# Designing a nanobody against an IS402-like domain protein

The target is an insertion element IS402-like domain-containing protein from Lactobacillaceae.

Target sequence: MIGYPSDITRQQFELIRPDLEAVRQRTRPRQVDLYEIFNAVLYILRTGSQWRQLPHDFPKWQTAYGYFRRWSEPIDEVGHSQLDLILKKLSIKADYAWVVRHPLHSSF

Starting nanobody, numbered sequentially along the chain: DVQLVESGGGLVQPGGSLRLSCAASESISRIFFLAWYRQGPGEQRELVAVIDDDGNTSYADSVKGRFTISRDNAKNMVYLLMSNLRPEDTAVYYCNRFLSPPWGQGTQVTVSS

This is the structural model for those sequences.
Amino acid sequence: MIGYPSDITRQQFELIRPDLEAVRQRTRPRQVDLYEIFNAVLYILRTGSQWRQLPHDFPKWQTAYGYFRRWSEPIDEVGHSQLDLILKKLSIKADYAWVVRHPLHSSF
Amino acid sequence: DVQLVESGGGLVQPGGSLRLSCAASESISRIFFLAWYRQGPGEQRELVAVIDDDGNTSYADSVKGRFTISRDNAKNMVYLLMSNLRPEDTAVYYCNRFLSPPWGQGTQVTVSS
């Protein structure tokens, strides 16, 4: 499978990787590809699907949800999360078409 | 914590129009993305329309040309103007920040002949 319409490229992901890793605690032993996790989050945000409905070619939904929860924790008095800021950054910096690249308005 | 409350749903005939409203408990001027979703009977919830903080909009293909999302930051309101309604637009409509639950109660739109 090539990917979902909600996916970003790995190049676009590198723009926001440091911001995501700043939230993430280093509690491995398991190695998780944050790119795949982030694409899973984008899929859920785009579709509004329940987490249990996450397609199986993404990481396990419990794992992706765990990251989503941590990334969504409020970081300021308004209630913004790091995820809010990251999505705005992608919209601006990866304007190579956050809005256009999501099949909300046009087909891909 | 910003709370978003949907209203304006109702029963309408095919071809009719409705305007849904979403009232925010606090300022929305710094909220990057605001969106309408809908869930029809037996269907998964789907994104219908999105508006960003610069006023750019995006729409699902199924509603393109018939629905218009707008935001009024001064009044802390988000709107969905629905025109030329069809039976398949019957759903519970939800207003949400593009990013996260919780989902509100939604507002029911029923289009029936």

All structures and binding effects described here are computed predictions, not measurements.

## Round 1: S58N

We first examine S58N, in CDR2 of a starting binder that has no reliable pose and so no contacts to assign. Predicted binding is enhanced, making this the running best. The binder now settles onto the target with Asn58 against target Val99, perhaps because the longer side chain reaches farther.

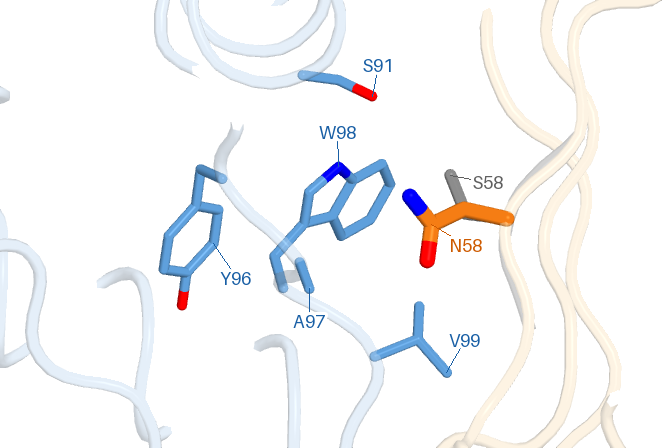
S58N near target Trp98 and Val99, with the old binder laid onto the new pose (old side chain gray, new one orange, target residues blue). These views use one predicted model apiece and draw its polar contacts as dashes; the text counts only contacts that most of the models share.

## Round 2: F32K, V50I, Y59L

The binder is altered by F32K in CDR1, and V50I and Y59L in CDR2. Phe32 rests on target His80, Asp84, Leu85 and Lys88, Val50 meets target Trp98, and Tyr59 grazes target Val99. The modelled grip is greatly loosened, and no dependable pose remains. Putting a positive charge beside target Lys88 may be responsible, but the changes can't be separated here.

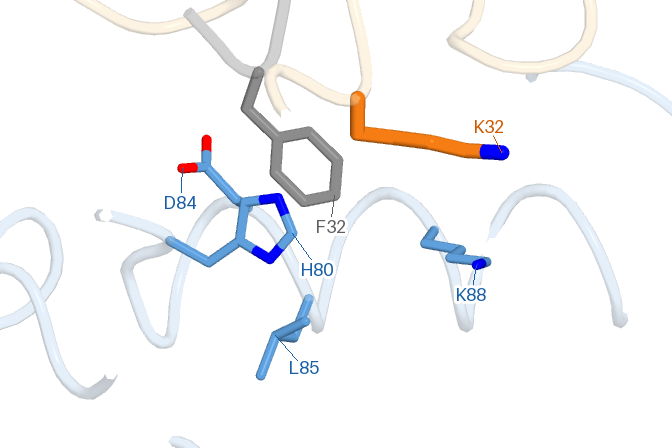
F32K with target His80, Asp84, Leu85 and Lys88.

## Round 3: D54V

D54V replaces a CDR2 aspartate that forms a salt bridge with target Lys88. The predicted binding call is a loss. The pose becomes uncertain, plausibly because valine offers the lysine no charge to pair with.

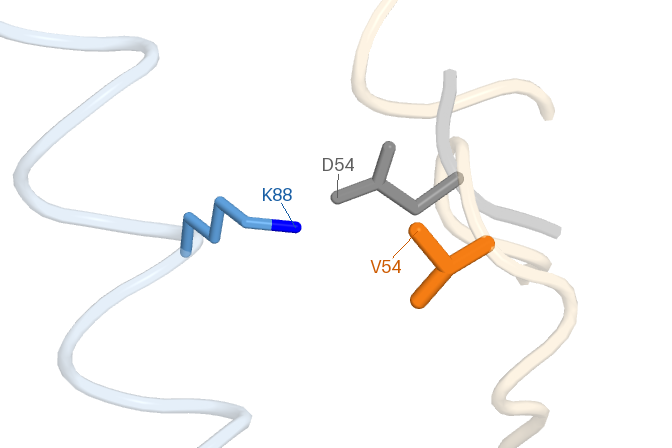
D54V beside target Lys88.

## Round 4: D53S, N56S, F98L

D53S and N56S lie in CDR2, and F98L in CDR3. Asp53 pairs with target Lys88, Asn56 brushes target Lys88 and Ile92, and Phe98 lies against target Leu45, Leu87 and Trp98. Together the changes raise predicted binding, and all three enter the running best.

Ser53 has no lasting contact, Ser56 hydrogen-bonds to target Lys88, and Leu98 keeps target Leu45 and Trp98. With binder Asp52 and Asp54 already serving that lysine, Asp53 may be dispensable, though no single change can claim the gain.

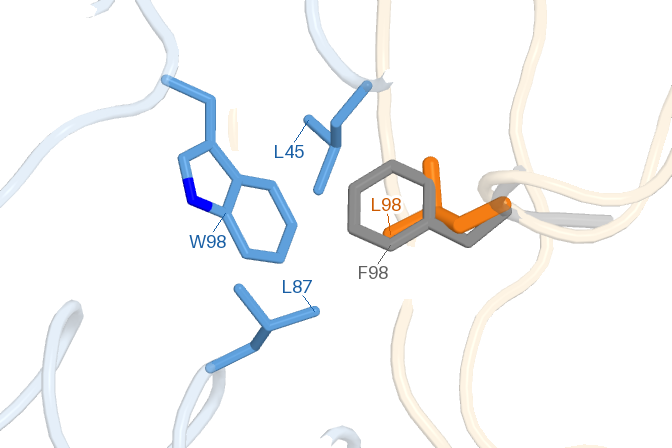
F98L with target Leu45, Leu87 and Trp98.

## Round 5: F32H

Next we examine F32H, at the CDR1 ring lying on target His80, Asp84, Leu85 and Lys88. Predicted binding is sharply diminished, and the binder cannot be placed with confidence. Histidine is smaller and more polar than phenylalanine, so it probably covers this patch poorly.

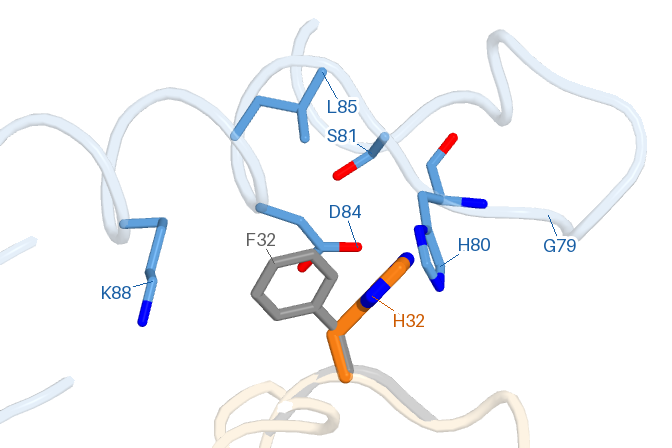
F32H laid onto the earlier pose, near target His80, Asp84, Leu85 and Lys88.

## Round 6: Y59F

Y59F removes the hydroxyl from a CDR2 residue that only skims target Val99. The modelled grip stays about as it was, so the running best keeps tyrosine. Phe59 skims target Val99 and Val100, while binder Tyr37 loses its packing against target Thr47. At this edge of the interface, the hydroxyl seems to matter little.

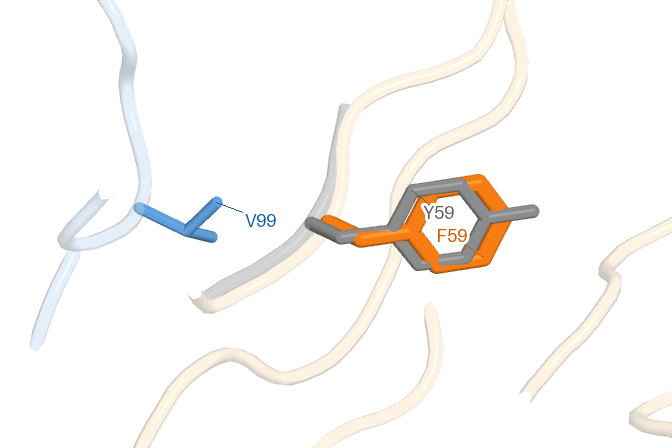
Y59F beside target Val99.

## Round 7: F32K

F32K now comes alone, replacing the ring that covers target His80, Asp84, Leu85 and Lys88. The predicted call is a large loss, with no trustworthy pose. This change could therefore account for round 2 by itself. Lysine might pair with target Asp84, but it lacks a flat face and may repel target Lys88.

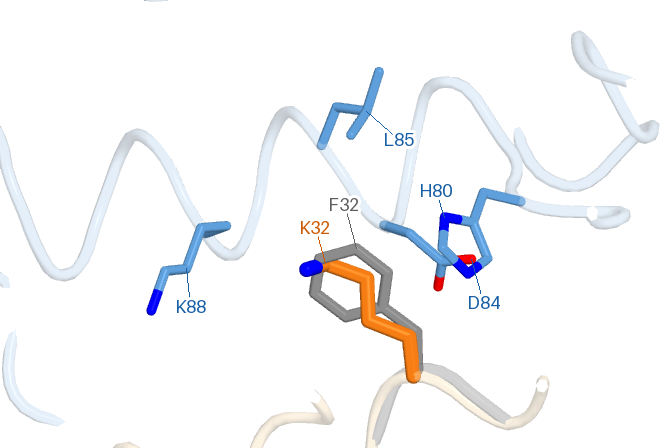
F32K laid onto the earlier pose, near target His80, Asp84, Leu85 and Lys88.

## Round 8: P101E

P101E changes a CDR3 proline with no consistent target contact. It raises predicted binding and joins the running best. Glu101 lightly touches target Ser49, Gln50 and Trp51, while binder Gln44 loses its hydrogen bond to target Ser49. Such faint contacts hardly explain the gain; a polar side chain or a freer backbone may suit this spot.

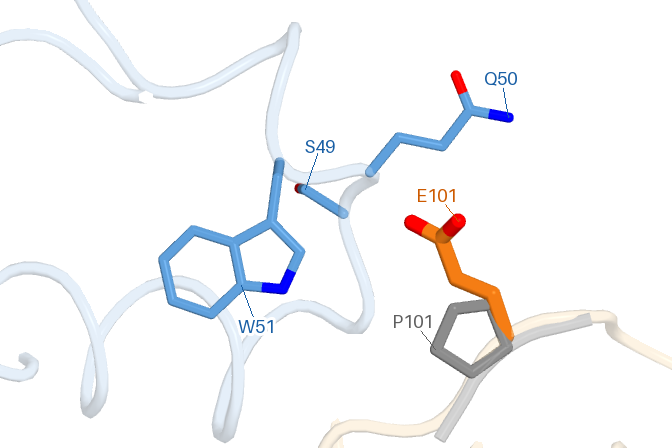
P101E near target Ser49, Gln50 and Trp51.

## Round 9: R30I, F32L, N58S

We examine R30I and F32L in CDR1, with N58S in CDR2. Arg30 hydrogen-bonds to the backbone of target Glu77 and leans on target Val78, Phe32 covers its usual patch, and Asn58 now sits against target Trp98. Predicted binding is diminished.

The pose shifts. Ile30 keeps target Val78 and makes a backbone hydrogen bond to target His80, Leu32 holds only target His80 and Asp84, and Ser58 grazes target Ala94. Binder Phe33 leaves target Asp84, and binder Ser56 loses its bond to target Lys88. The smaller side chains may together fill the surface less well.

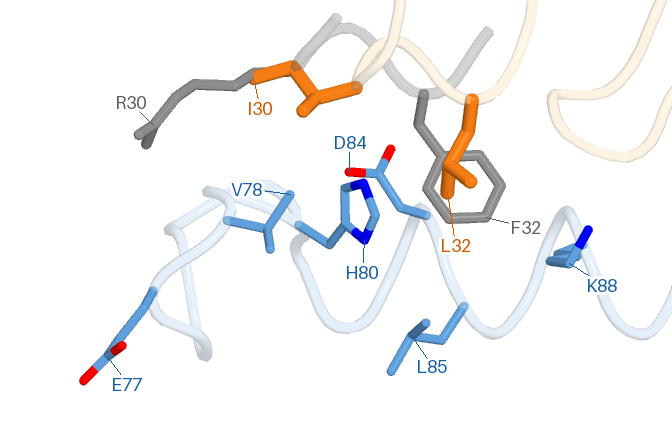
R30I and F32L with target Glu77, Val78, His80, Asp84, Leu85 and Lys88.

## Round 10: I31F

The binder is altered by I31F, at a CDR1 position with no regular target contact. Its modelled grip is loosened. Phe31 finds no stable partner either, so contacts don't explain the result.

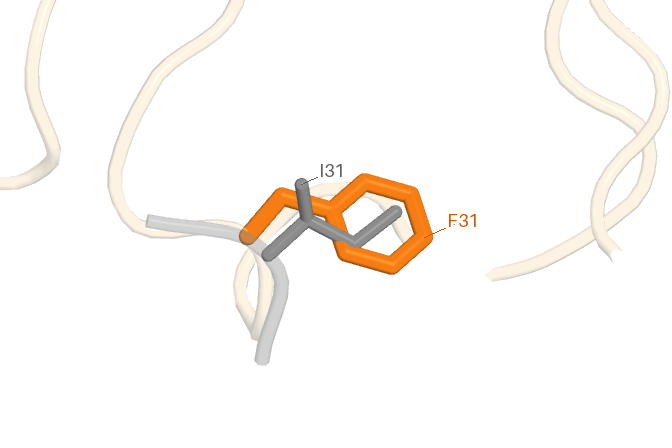
I31F, with no target residue close enough to draw.

## Round 11: F32R

F32R puts arginine where the CDR1 ring meets target His80, Asp84, Leu85 and Lys88. The predicted call is a heavy loss, and the pose is no longer reliable. As with lysine and histidine, the likely problem is a polar side chain where a nonpolar face fits.

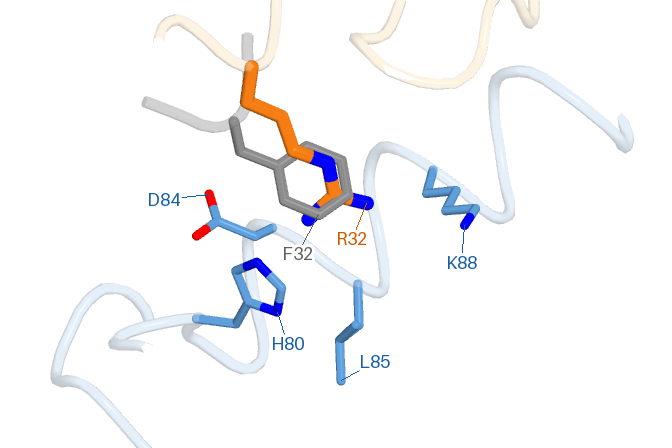
F32R with target His80, Asp84, Leu85 and Lys88.

## Round 12: D52F, N58F, L99I

D52F and N58F in CDR2 come with L99I in CDR3. Asp52 forms a salt bridge with target Lys88, Asn58 touches target Trp98, and Leu99 nestles among target Val41, Ile44, Leu45 and Phe68. The set lowers predicted binding steeply, leaving no credible pose. Lost charge, added bulk and different branching could each contribute.

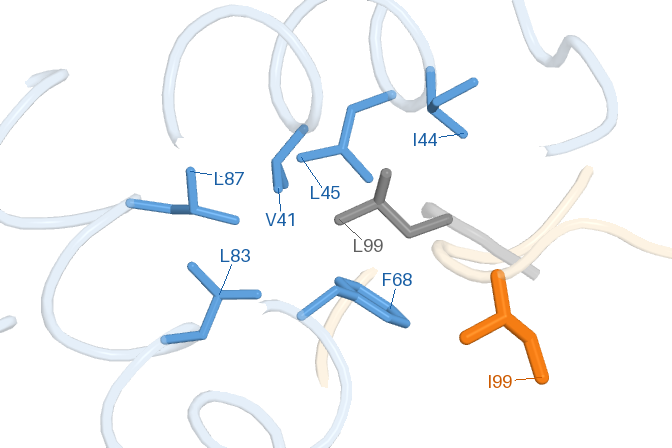
L99I among target Val41, Ile44, Leu45 and Phe68.

## Round 13: I31F, N58S, E101G

We examine I31F, N58S and E101G, one in each CDR. Ile31 has no steady partner, Asn58 rests on target Trp98, and Glu101 brushes target Ser49, Gln50 and Trp51. Predicted binding is diminished.

Phe31 grazes target His80, Ser58 keeps target Trp98, Gly101 has no lasting contact, and binder Leu99 gains target Leu83. I31F was already unfavorable alone, and the other changes remove residues that helped earlier, so the cost may be shared.

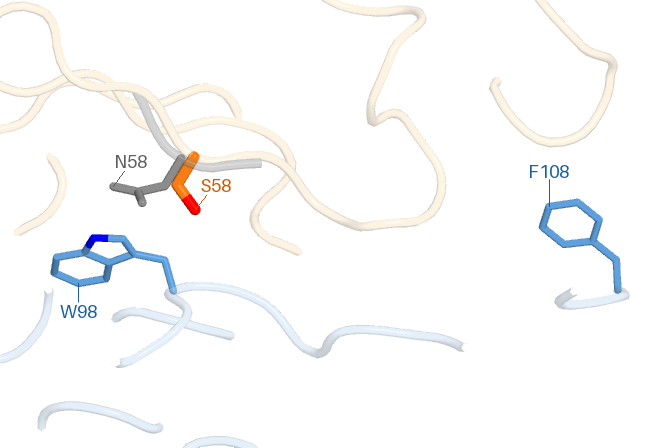
N58S near target Trp98 and Phe108.

## Round 14: F32Y, D52A, S53D

The binder is altered by F32Y in CDR1, and D52A and S53D in CDR2. Phe32 covers target His80, Asp84, Leu85 and Lys88, Asp52 pairs with that lysine, and Ser53 now grazes target His80. The modelled grip is much loosened.

Tyr32 keeps the same neighbors, and Asp53 takes up a salt bridge to target Lys88. Ala52 loses contact, and binder Ser56 no longer bonds to the lysine. The acid's exact position may matter, although tyrosine's added hydroxyl could also be costly.

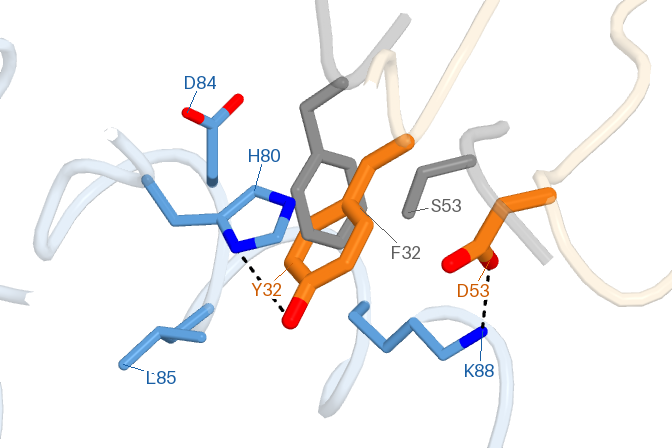
F32Y and S53D with target His80, Asp84, Leu85 and Lys88.

## Round 15: D54Y

D54Y swaps the CDR2 aspartate paired with target Lys88 for an aromatic residue. The predicted call is a loss. Tyr54 makes only glancing contact with the lysine. Together with D54V, this suggests that the negative charge is what counts here.

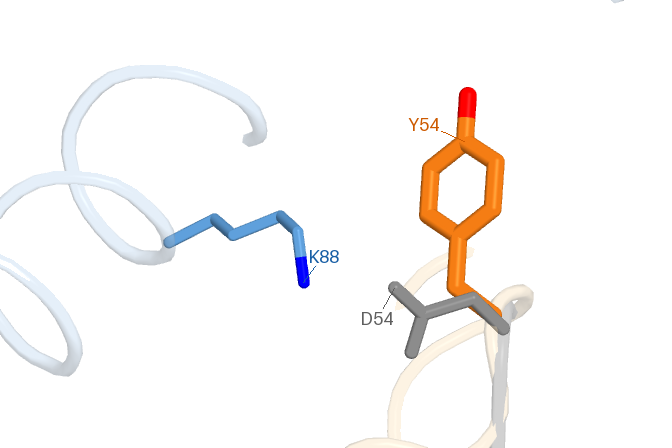
D54Y beside target Lys88.

## Round 16: R30T, F33N, E101I

R30T and F33N in CDR1 accompany E101I in CDR3. Arg30 holds target Glu77 and Val78, Phe33 lies against target Asp84, Leu87, Lys88 and Trp98, and Glu101 skims target Ser49, Gln50 and Trp51. They lower predicted binding severely, and no firm pose emerges. Losing the well-packed Phe33 ring is a plausible cause, but it isn't isolated.

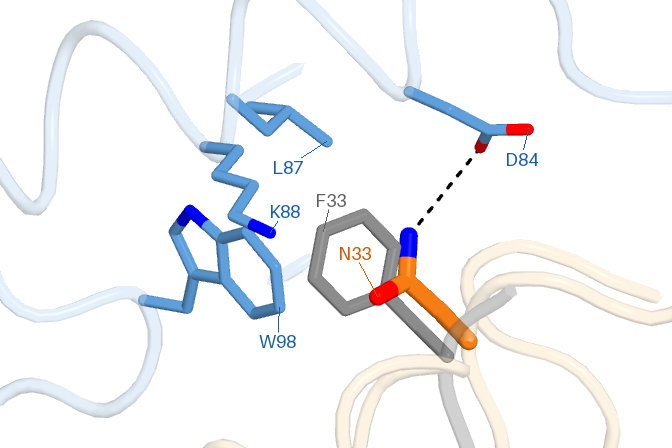
F33N with target Asp84, Leu87, Lys88 and Trp98.

## Round 17: S56Q, Y59M, L99D

We examine S56Q and Y59M in CDR2, with L99D in CDR3. Ser56 hydrogen-bonds to target Lys88, Tyr59 brushes target Val99, and Leu99 sits among target Val41, Ile44, Leu45 and Phe68. Predicted binding is greatly diminished, with no convincing pose. Burying a charge in that greasy pocket is the likeliest cause, though the other changes may add to it.

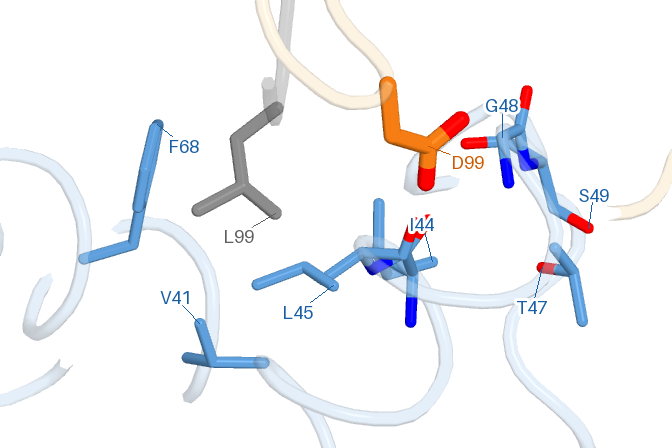
L99D laid onto the earlier pose, near target Val41, Ile44, Leu45 and Phe68.

## Round 18: L98W, L99I, E101Q

The binder's CDR3 is altered by L98W, L99I and E101Q. Leu98 touches target Leu45, Leu99 occupies the neighboring pocket, and Glu101 skims target Ser49, Gln50 and Trp51. The modelled grip is loosened considerably.

Binder Trp98 reaches target Leu45, Leu87 and Trp98. Ile99 trades target Val41 for Trp51, and Gln101 grazes only target Gln50. Wider contact need not mean better fit: the large ring and altered branching may crowd the loop.

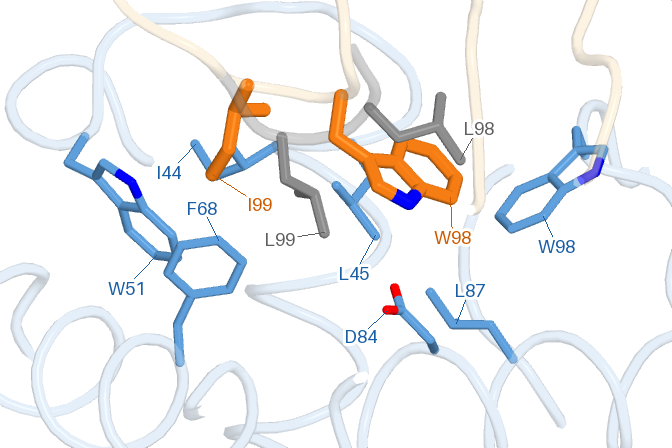
L98W and L99I with target Ile44, Leu45, Trp51, Phe68, Leu87 and Trp98.

## Round 19: T57P

T57P changes a CDR2 residue with no persistent target contact. The predicted call is essentially no change, and the running best stands. Pro57 also stays clear of the target. Binder Ser56 loses its hydrogen bond to target Lys88, suggesting that this bond is not essential.

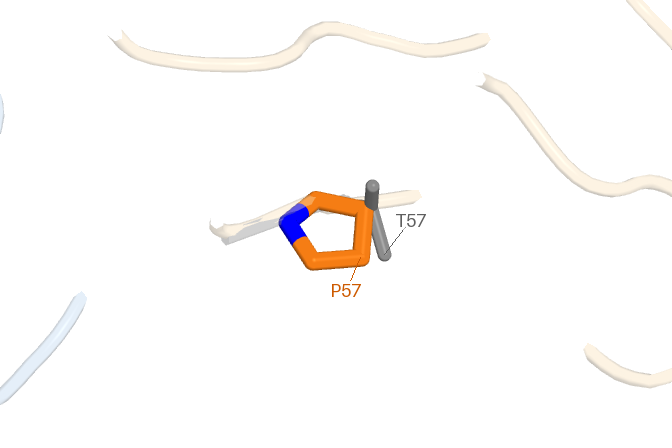
T57P, with no target residue close enough to draw.

## The best design

The round 8 design is the best overall, carrying D53S, N56S, S58N, F98L and P101E. It is predicted to bind far better than the start, with moderate confidence in the interface.

Final sequence: DVQLVESGGGLVQPGGSLRLSCAASESISRIFFLAWYRQGPGEQRELVAVIDSDGSTNYADSVKGRFTISRDNAKNMVYLLMSNLRPEDTAVYYCNRLLSEPWGQGTQVTVSS

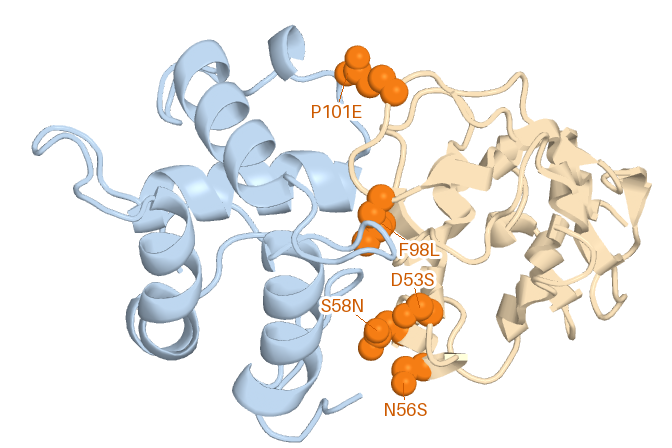
The final complex, with the target pale blue, the binder pale orange and side chains that differ from the start as orange spheres.

## What this target wants

The predictions favor nonpolar rings in CDR1: Phe32 on target His80, Asp84, Leu85 and Lys88, and Phe33 beside it reaching target Leu87 and Trp98. The evidence is clearest at binder position 32, where lysine, arginine and histidine each do great damage alone.

Around target Lys88, they favor binder Asp52 and Asp54, supported by Ser56. In CDR3, they favor Leu98 against target Leu45, Leu99 in the pocket of target Val41, Ile44, Leu45 and Phe68, and glutamate over proline at 101. Asparagine is preferred to serine at binder position 58, near target Trp98.

The modelled interface also uses binder Arg30 on target Glu77 and Val78, and binder Val50 on target Trp98. Framework residues Tyr37, Gln44, Leu47, Ala60 and Trp103, never varied here, contact the target's Tyr43 to Gly48 stretch and its Trp98 and Val99.

The predictions argue against polar or positive residues at binder position 32, removing the acid at 54, and phenylalanine at 31. Changes at 33, 52 and 99 also look risky, though they are only tested in combination. T57P and Y59F are tolerated but bring no predicted gain.